The starting design was a 124-residue nanobody against a TonB family protein from Spongiibacter pelagi.

Target sequence: MAESKCPHDQGIYCPDIEAPRVTELKEGTVQIKYTVLPSGSVSDIEVLESTGDPRWVQAVTGTVHLWKYKKSQKEYKQEFKFSAVLGP

Starting nanobody: QVQLQQSGGGLVQAGGSLRLSCAASGRISSGSITGWFRQAPGKEREFVGGIRWSDGSTTYADSVRGRFTISRDDAKATVYLQMNSLKPEDTAVYYCATLPLSISTDEGGGILIWGQGTQVTVSS

Structure prediction before any mutation:
């Protein structure tokens, strides 16, 4: 199992996204856009698209709020795609 | 790639016990979950129970609650299914499955990995 790292090379702290409570394993995808503030904090998380089990949306967005990036002079936007696939 | 190797199973009389094991070939991330499923001939696969790697919390299907227990050994990357008070209705092929979640440069997630299956037969 490879260790997790941050999306994009400016991230410094990205705790893992955890699956929702296990009642049944369900697939889903979530695509988000968010703002990285000059402080490095994440803000304005917007769900661009989601499919499958809607509980993945909360799992992704709830964790992404905790991500931290390097401080910068100007805020910028990032996208992140998450996929939980059950396979064939 | 992580692979899951199942062991245990076999034939047991009603009222008996068995323990199934599901060993991963590598480390499972804390965000991952492992579930147990079973499929009897001619029936759809059904969820038996699952465990979160982050805190060890478990969930069970109503049909097995109180009789089956899921546990894990982080050091061995292994999940166990302890089956007690077995009934003929528990006869099935049992599968473990793990959704190993990770984050990469541009995306995150994972693809469900299945074990090979283990036959459990409970005679009356």
């Amino acid at each position: 199992m490879a260790e997790s790292k941050c999306p994009h090379d400016q991230g410094i702290y990205c705790p893992d996204i955890e699956a929702p409570r296990v009642t049944e394993l369900k697939e889903g995808t979530v695509q988000i856009k968010y703002t990285v503030l000059p402080s490095g904090s994440v803000s304005d998380i917007e769900v661009l698209e989601s499919t499958g089990d809607p509980r993945w949306v909360q799992a992704v967005t709830g964790t992404v709020h905790l991500w931290k990036y390097k401080k910068s002079q100007k805020e910028y936007k990032q996208e992140f795609k998450f996929s939980a696939v059950l396979g064939p | 790639q992580v692979q899951l190797q199942q062991s245990g199973g076999g034939l047991v009389q009603a009222g008996g016990s068995l323990r199934l094991s599901c060993a991963a070939s590598g480390r499972i991330s804390s965000g991952s979950i492992t579930g147990w499923f079973r499929q009897a001939p001619g029936k759809e696969r059904e969820f038996v129970g699952g465990i979160r790697w982050s805190d060890g919390s478990t969930t069970y299907a109503d049909s097995v609650r109180g009789r089956f227990t899921i546990s894990r050994d982080d050091a061995k990357a292994t999940v166990y299914l302890q089956m007690n008070s077995l009934k003929p209705e528990d006869t099935a092929v049992y599968y473990c499955a793990t959704l190993p979640l990770s984050i990469s440069t541009d995306e995150g997630g994972g693809i469900l990995i299945w074990g090979q299956g283990t036959q459990v037969t409970v005679s009356s």

Every structure here was modelled, and every binding outcome was predicted from those models rather than measured. Numbering is sequential along each chain, with no antibody scheme.

The nanobody's third binding loop, CDR3, lay along a target strand, where its Gly108, Gly110 and Leu112 made backbone hydrogen bonds with target Lys81, Ser83 and Val85. Its Leu99, Leu101 and Ile103 rested on largely hydrophobic surface, while CDR1 and CDR2 met the target loop from Asp16 to Leu25.

## Trial 1: Positions 99, 103 and 109

The first trial changed leucine 99 to tyrosine, isoleucine 103 to aspartate and glycine 109 to serine. The predicted effect on affinity was severely detrimental. Leu99 had rested against target Trp56, and Ile103 against target Cys6, Pro7 and Trp67. The variant could not be placed reliably, perhaps partly because aspartate brought charge to a greasy site.

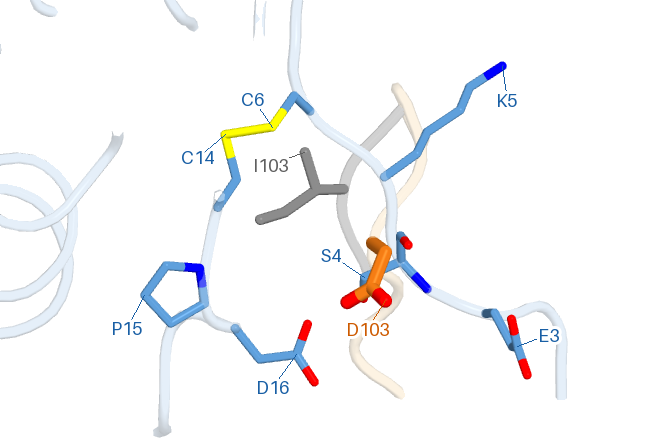
Isoleucine 103 to aspartate, overlaid on the earlier pose near target Cys6, Cys14 and Asp16, with the old side chain gray, the new one orange and target residues blue. Dashes in these pictures mark polar contacts in a single prediction; some don't hold up in repeat predictions, and the text doesn't count them.

## Trial 2: Position 50

After glycine 50 to isoleucine, predicted affinity stood above that of the starting design, making this the current lead. Gly50 had no consistent target contact, whereas Ile50 grazed target Val22. Nearby, Asp55 gained a salt bridge and Ser57 a hydrogen bond to target Arg21. Arg52 traded its salt bridge with target Glu18 for a hydrogen bond to the backbone of target Pro20, and Gly31 lost its bond to target Ala19. The added bulk may have resettled CDR2 against this loop.

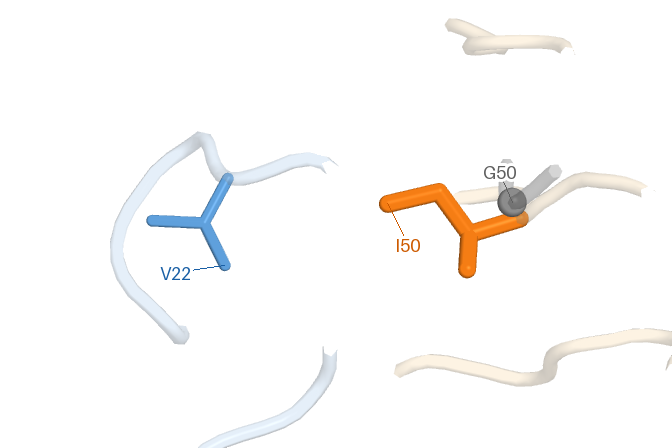
Glycine 50 to isoleucine, beside target Val22.

## Trial 3: Positions 104, 108 and 111

The variant with serine 104 to aspartate, glycine 108 to serine and isoleucine 111 to tyrosine was predicted to bind less strongly than the current lead. Contacts at 104 and 111 changed little. Ser108 leaned on target Phe80 and kept the backbone bond to target Ser83 but lost the one to Lys81, a plausible cost.

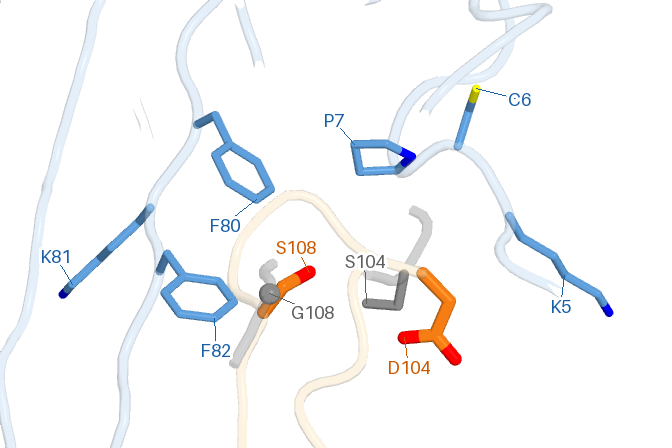
Glycine 108 to serine and serine 104 to aspartate, with target Lys5 to Pro7 and Phe80 to Phe82.

## Trial 4: Positions 108, 109 and 110

Glycine 108 to aspartate, glycine 109 to serine and glycine 110 to arginine sent predicted binding sharply downward, leaving no dependable pose. The outer glycines had paired with the target strand. Lacking a side chain, glycine allows close approaches and unusual backbone angles, which this pairing may have required.

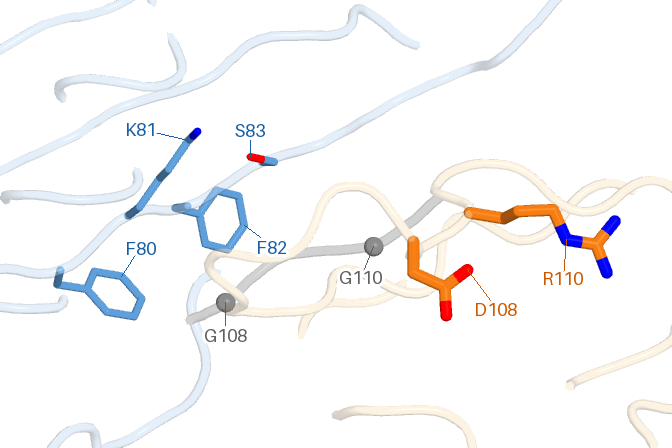
Glycine 108 to aspartate and glycine 110 to arginine, overlaid on the earlier pose beside target Phe80 to Ser83.

## Trial 5: Positions 59, 101 and 108

This trial changed threonine 59 to phenylalanine, leucine 101 to aspartate and glycine 108 to asparagine. The computed effect on affinity was strongly harmful, and no convincing complex emerged. Leu101 had nestled among target Ala19, Trp56 and Phe82, where burying a charge would probably be costly, though Asn108 could also have disturbed the strand pairing.

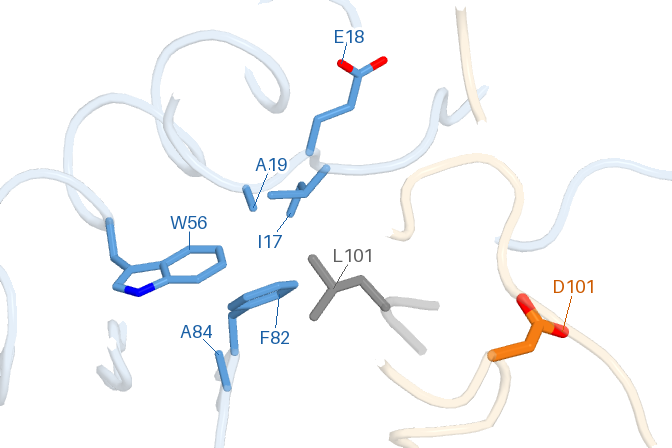
Leucine 101 to aspartate, overlaid on the earlier pose near target Ala19, Trp56 and Phe82.

## Trial 6: Positions 52, 54 and 109

After arginine 52 to glycine, serine 54 to glycine and glycine 109 to alanine, expected affinity stood far below the current lead's. The pose was uncertain. Gone were the side chains of Arg52, which had hydrogen-bonded to the target backbone at Ala19 and Pro20, and Ser54, which had bonded to target Glu18.

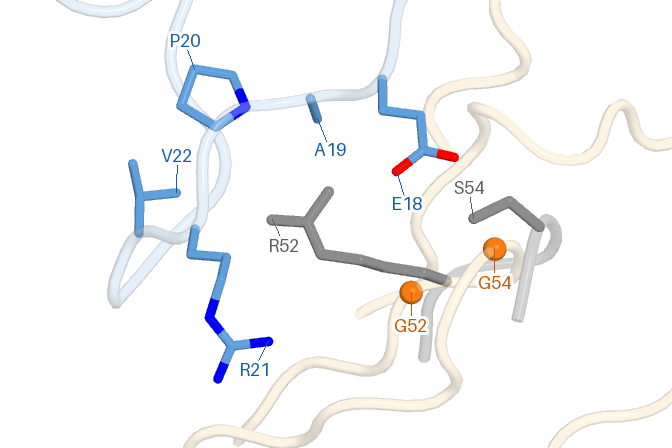
Arginine 52 and serine 54 to glycine, with target Glu18 to Val22.

## Trial 7: Positions 54, 57 and 109

With serine 54 to arginine, serine 57 to arginine and glycine 109 to leucine, the nanobody was predicted to bind much less strongly. The serines had hydrogen-bonded to target Glu18 and Arg21, respectively. Crowding, or repulsion from that target arginine, was possible, but there was no trustworthy pose to check.

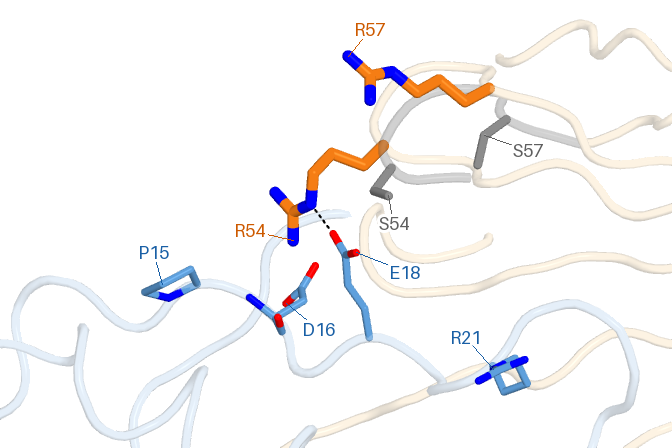
Serines 54 and 57 to arginine, near target Glu18 and Arg21.

## Trial 8: Positions 29, 108 and 110

Serine 29 to threonine, glycine 108 to threonine and glycine 110 to serine moved modelled binding steeply downward, with no clear placement. Ser29 had only brushed target Asp16, so suspicion fell more on replacing the strand-pairing glycines, even with modest side chains.

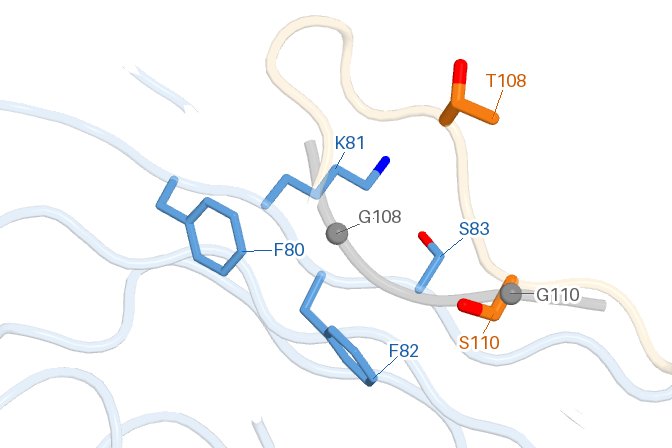
Glycine 110 to serine and glycine 108 to threonine, beside target Phe80 to Ser83.

## Trial 9: Positions 57, 105 and 108

Next came serine 57 to threonine, threonine 105 to leucine and glycine 108 to serine. The expected effect on affinity was very unfavorable. Position 57 lost its hydrogen bond to target Arg21, and Ser108 again lacked the bond to target Lys81. Leu105 only skimmed the target, as threonine had, and packing gained elsewhere apparently failed to compensate.

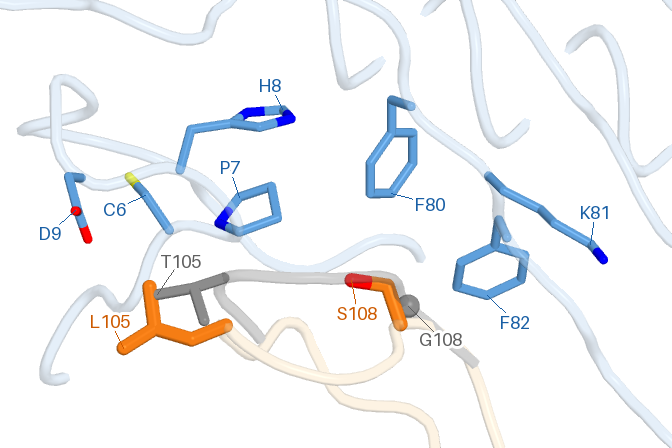
Glycine 108 to serine and threonine 105 to leucine, with target Cys6 to Asp9 and Phe80 to Phe82.

## Trial 10: Positions 54, 101 and 110

Serine 54 to phenylalanine, leucine 101 to lysine and glycine 110 to valine left predicted affinity far beneath the current lead's. The complex was unresolved, and each substitution was suspect: Phe54 lacked a hydroxyl for target Glu18, Lys101 brought charge to a hydrophobic patch, and Val110 added bulk beside the strand.

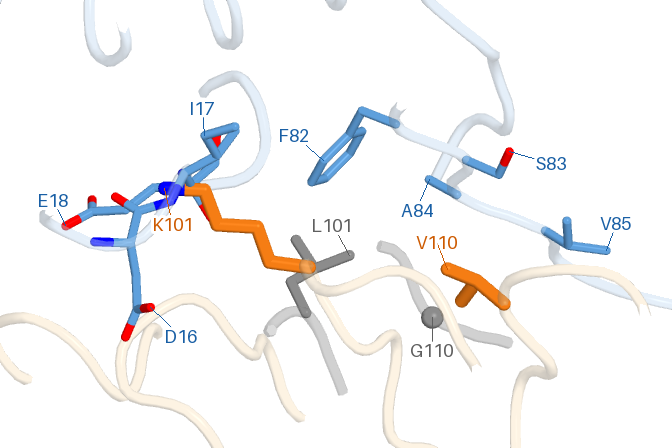
Leucine 101 to lysine and glycine 110 to valine, overlaid on the earlier pose near target Asp16 to Glu18 and Phe82 to Val85.

## Trial 11: Positions 30, 105 and 112

The variant combining serine 30 to methionine, threonine 105 to phenylalanine and leucine 112 to phenylalanine was expected to bind far more weakly. Ser30 had hydrogen-bonded to target Asp16, and Leu112 had lain against target Leu86. The larger replacements may not have fitted, though no reliable structure showed this.

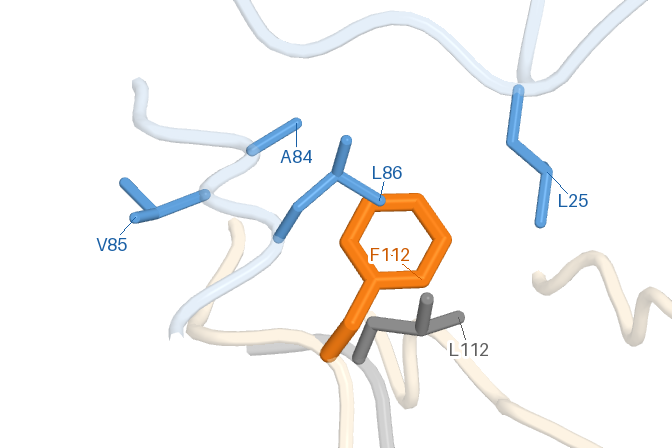
Leucine 112 to phenylalanine, near target Leu25, Val85 and Leu86.

## Trial 12: Position 112

Leucine 112 to isoleucine drove predicted binding sharply downward, with no credible pose. Leu112 had combined a backbone bond to target Val85 with packing against target Leu86. Isoleucine is the same size but branches closer to the backbone, suggesting that shape mattered here beyond hydrophobicity.

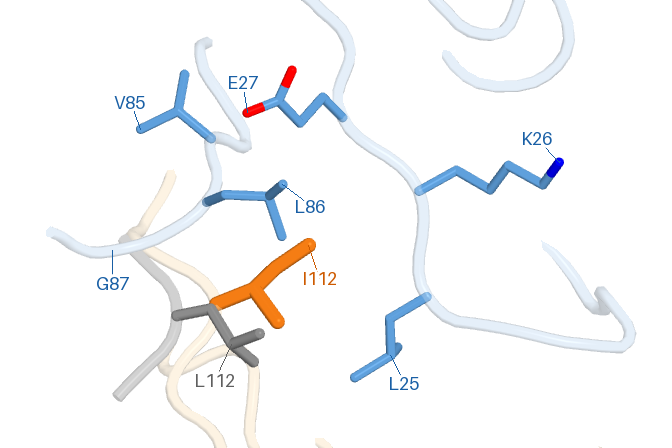
Leucine 112 to isoleucine, near target Leu25, Val85 and Leu86.

## Trial 13: Positions 104, 108 and 112

This trial changed serine 104 to aspartate, glycine 108 to serine and leucine 112 to threonine. The modelled effect on affinity was heavily detrimental, and the binding mode was unclear. The first two substitutions had retained a pose in trial 3, which pointed toward Thr112, branched near the backbone like isoleucine.

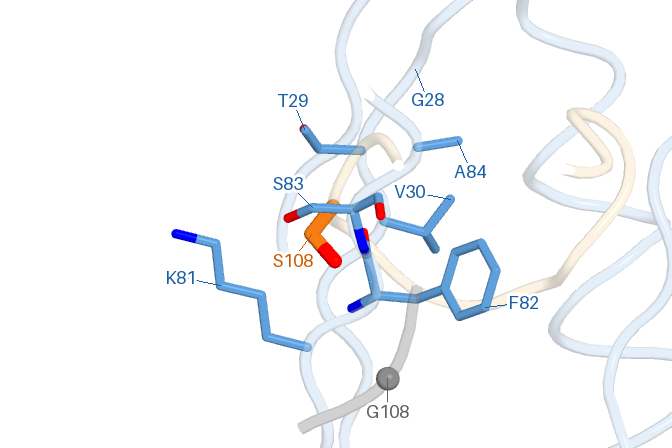
Glycine 108 to serine, overlaid on the earlier pose beside target Lys81 to Ala84.

## Trial 14: Positions 29, 101 and 103

After serine 29 to alanine, leucine 101 to asparagine and isoleucine 103 to valine, computed affinity stood far below the current lead's. No firm pose emerged. Polar Asn101 and shorter Val103 may have weakened the packing around target Trp56 and Trp67, respectively.

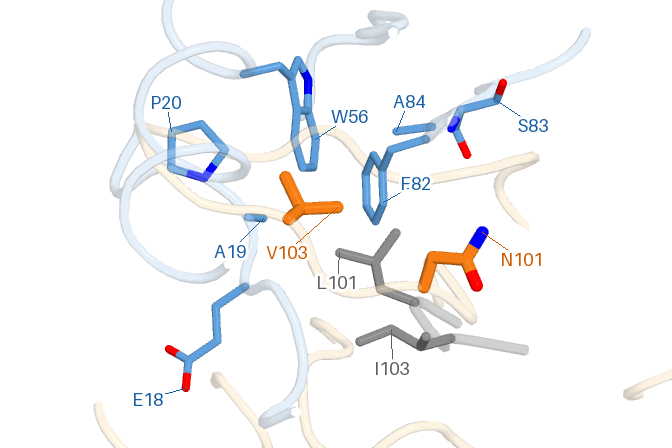
Isoleucine 103 to valine and leucine 101 to asparagine, overlaid on the earlier pose near target Ala19, Trp56 and Phe82.

## Trial 15: Positions 57, 103 and 107

The variant with serine 57 to alanine, isoleucine 103 to tyrosine and glutamate 107 to aspartate was predicted to bind more strongly, and became the current lead. Ile103 had touched target Cys6, Pro7, Asp16 and Trp67. Tyr103 kept all but Cys6, reached target Ser4, Cys14, Pro15, Ile17 and Phe80, and hydrogen-bonded to the target backbone at Pro15 and Ile17. A ring tipped with a hydroxyl seemed well suited to this partly polar pocket.

Asp107 settled against target Lys81, while Ala57 gave up the hydrogen bond to target Arg21. Gly31 regained its bond to target Ala19, and Arg52 swapped its bond to target Pro20 for the original salt bridge. Tyrosine offered the likeliest explanation, but no variant isolated it.

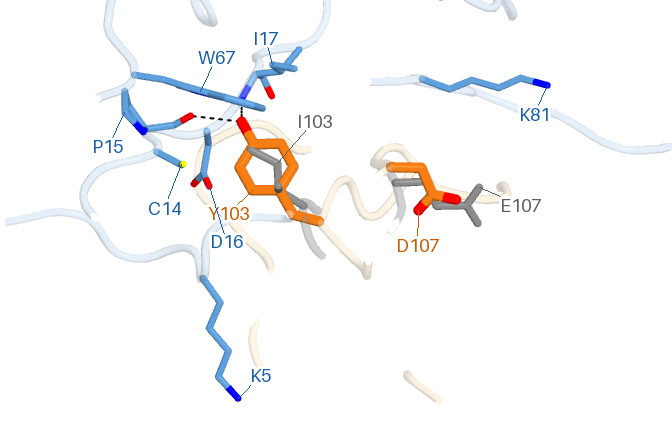
Isoleucine 103 to tyrosine and glutamate 107 to aspartate, with target Pro15, Ile17, Trp67 and Lys81.

## Trial 16: Positions 55, 106 and 108

Aspartate 55 to glutamate, aspartate 106 to leucine and glycine 108 to phenylalanine took predicted binding steeply downward from the current lead. Asp55 had formed a salt bridge with target Arg21, and Asp106 a backbone bond with target Pro7. The variant could not be positioned with confidence, possibly because Phe108 obstructed the strand pairing.

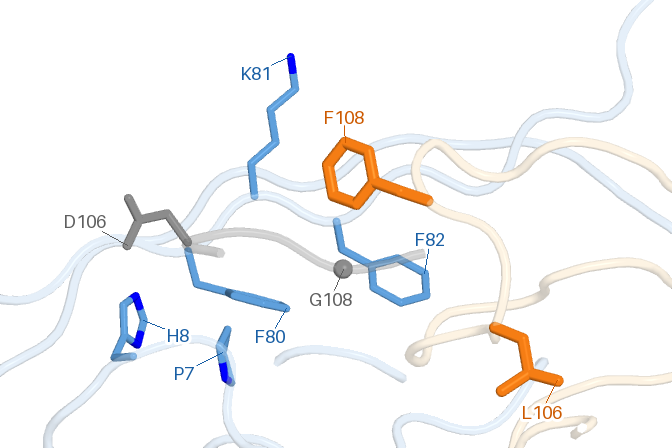
Glycine 108 to phenylalanine and aspartate 106 to leucine, overlaid on the earlier pose near target Pro7, His8 and Phe80 to Phe82.

## What this target wants

The best design came from trial 15 and carried Ile50, Ala57, Tyr103 and Asp107. Its predicted binding was far better than the starting design's, with moderate confidence in the modelled interface.

Final nanobody: QVQLQQSGGGLVQAGGSLRLSCAASGRISSGSITGWFRQAPGKEREFVGIIRWSDGATTYADSVRGRFTISRDDAKATVYLQMNSLKPEDTAVYYCATLPLSYSTDDGGGILIWGQGTQVTVSS

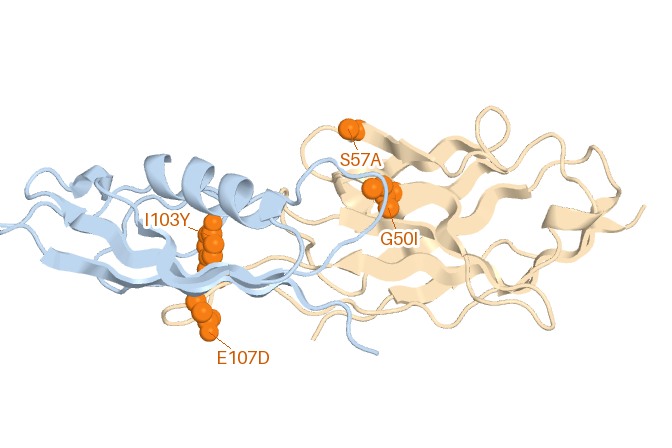
The final complex, with the target pale blue, the binder pale orange and side chains that differ from the start as orange spheres.

The predictions favored a CDR3 that paired with the target's Lys81 to Val85 strand through Gly108, Gly110 and Leu112. Every variant that altered glycines 108 to 110 fared worse, although each carried several substitutions. At 112, even isoleucine alone was very costly.

Beside that strand, they favored leucine at 101 against target Trp56 and Phe82, and probably tyrosine at 103 for both packing and hydrogen bonding near target Trp67. In CDR2, they favored isoleucine over glycine at 50, finally packed against target Val22 and Leu25, with Arg52, Ser54 and Asp55 as polar partners for target Glu18 and Arg21. The changes they argued against were added side chains in the glycine run, polar or charged residues at 101, and branching close to the backbone at 112.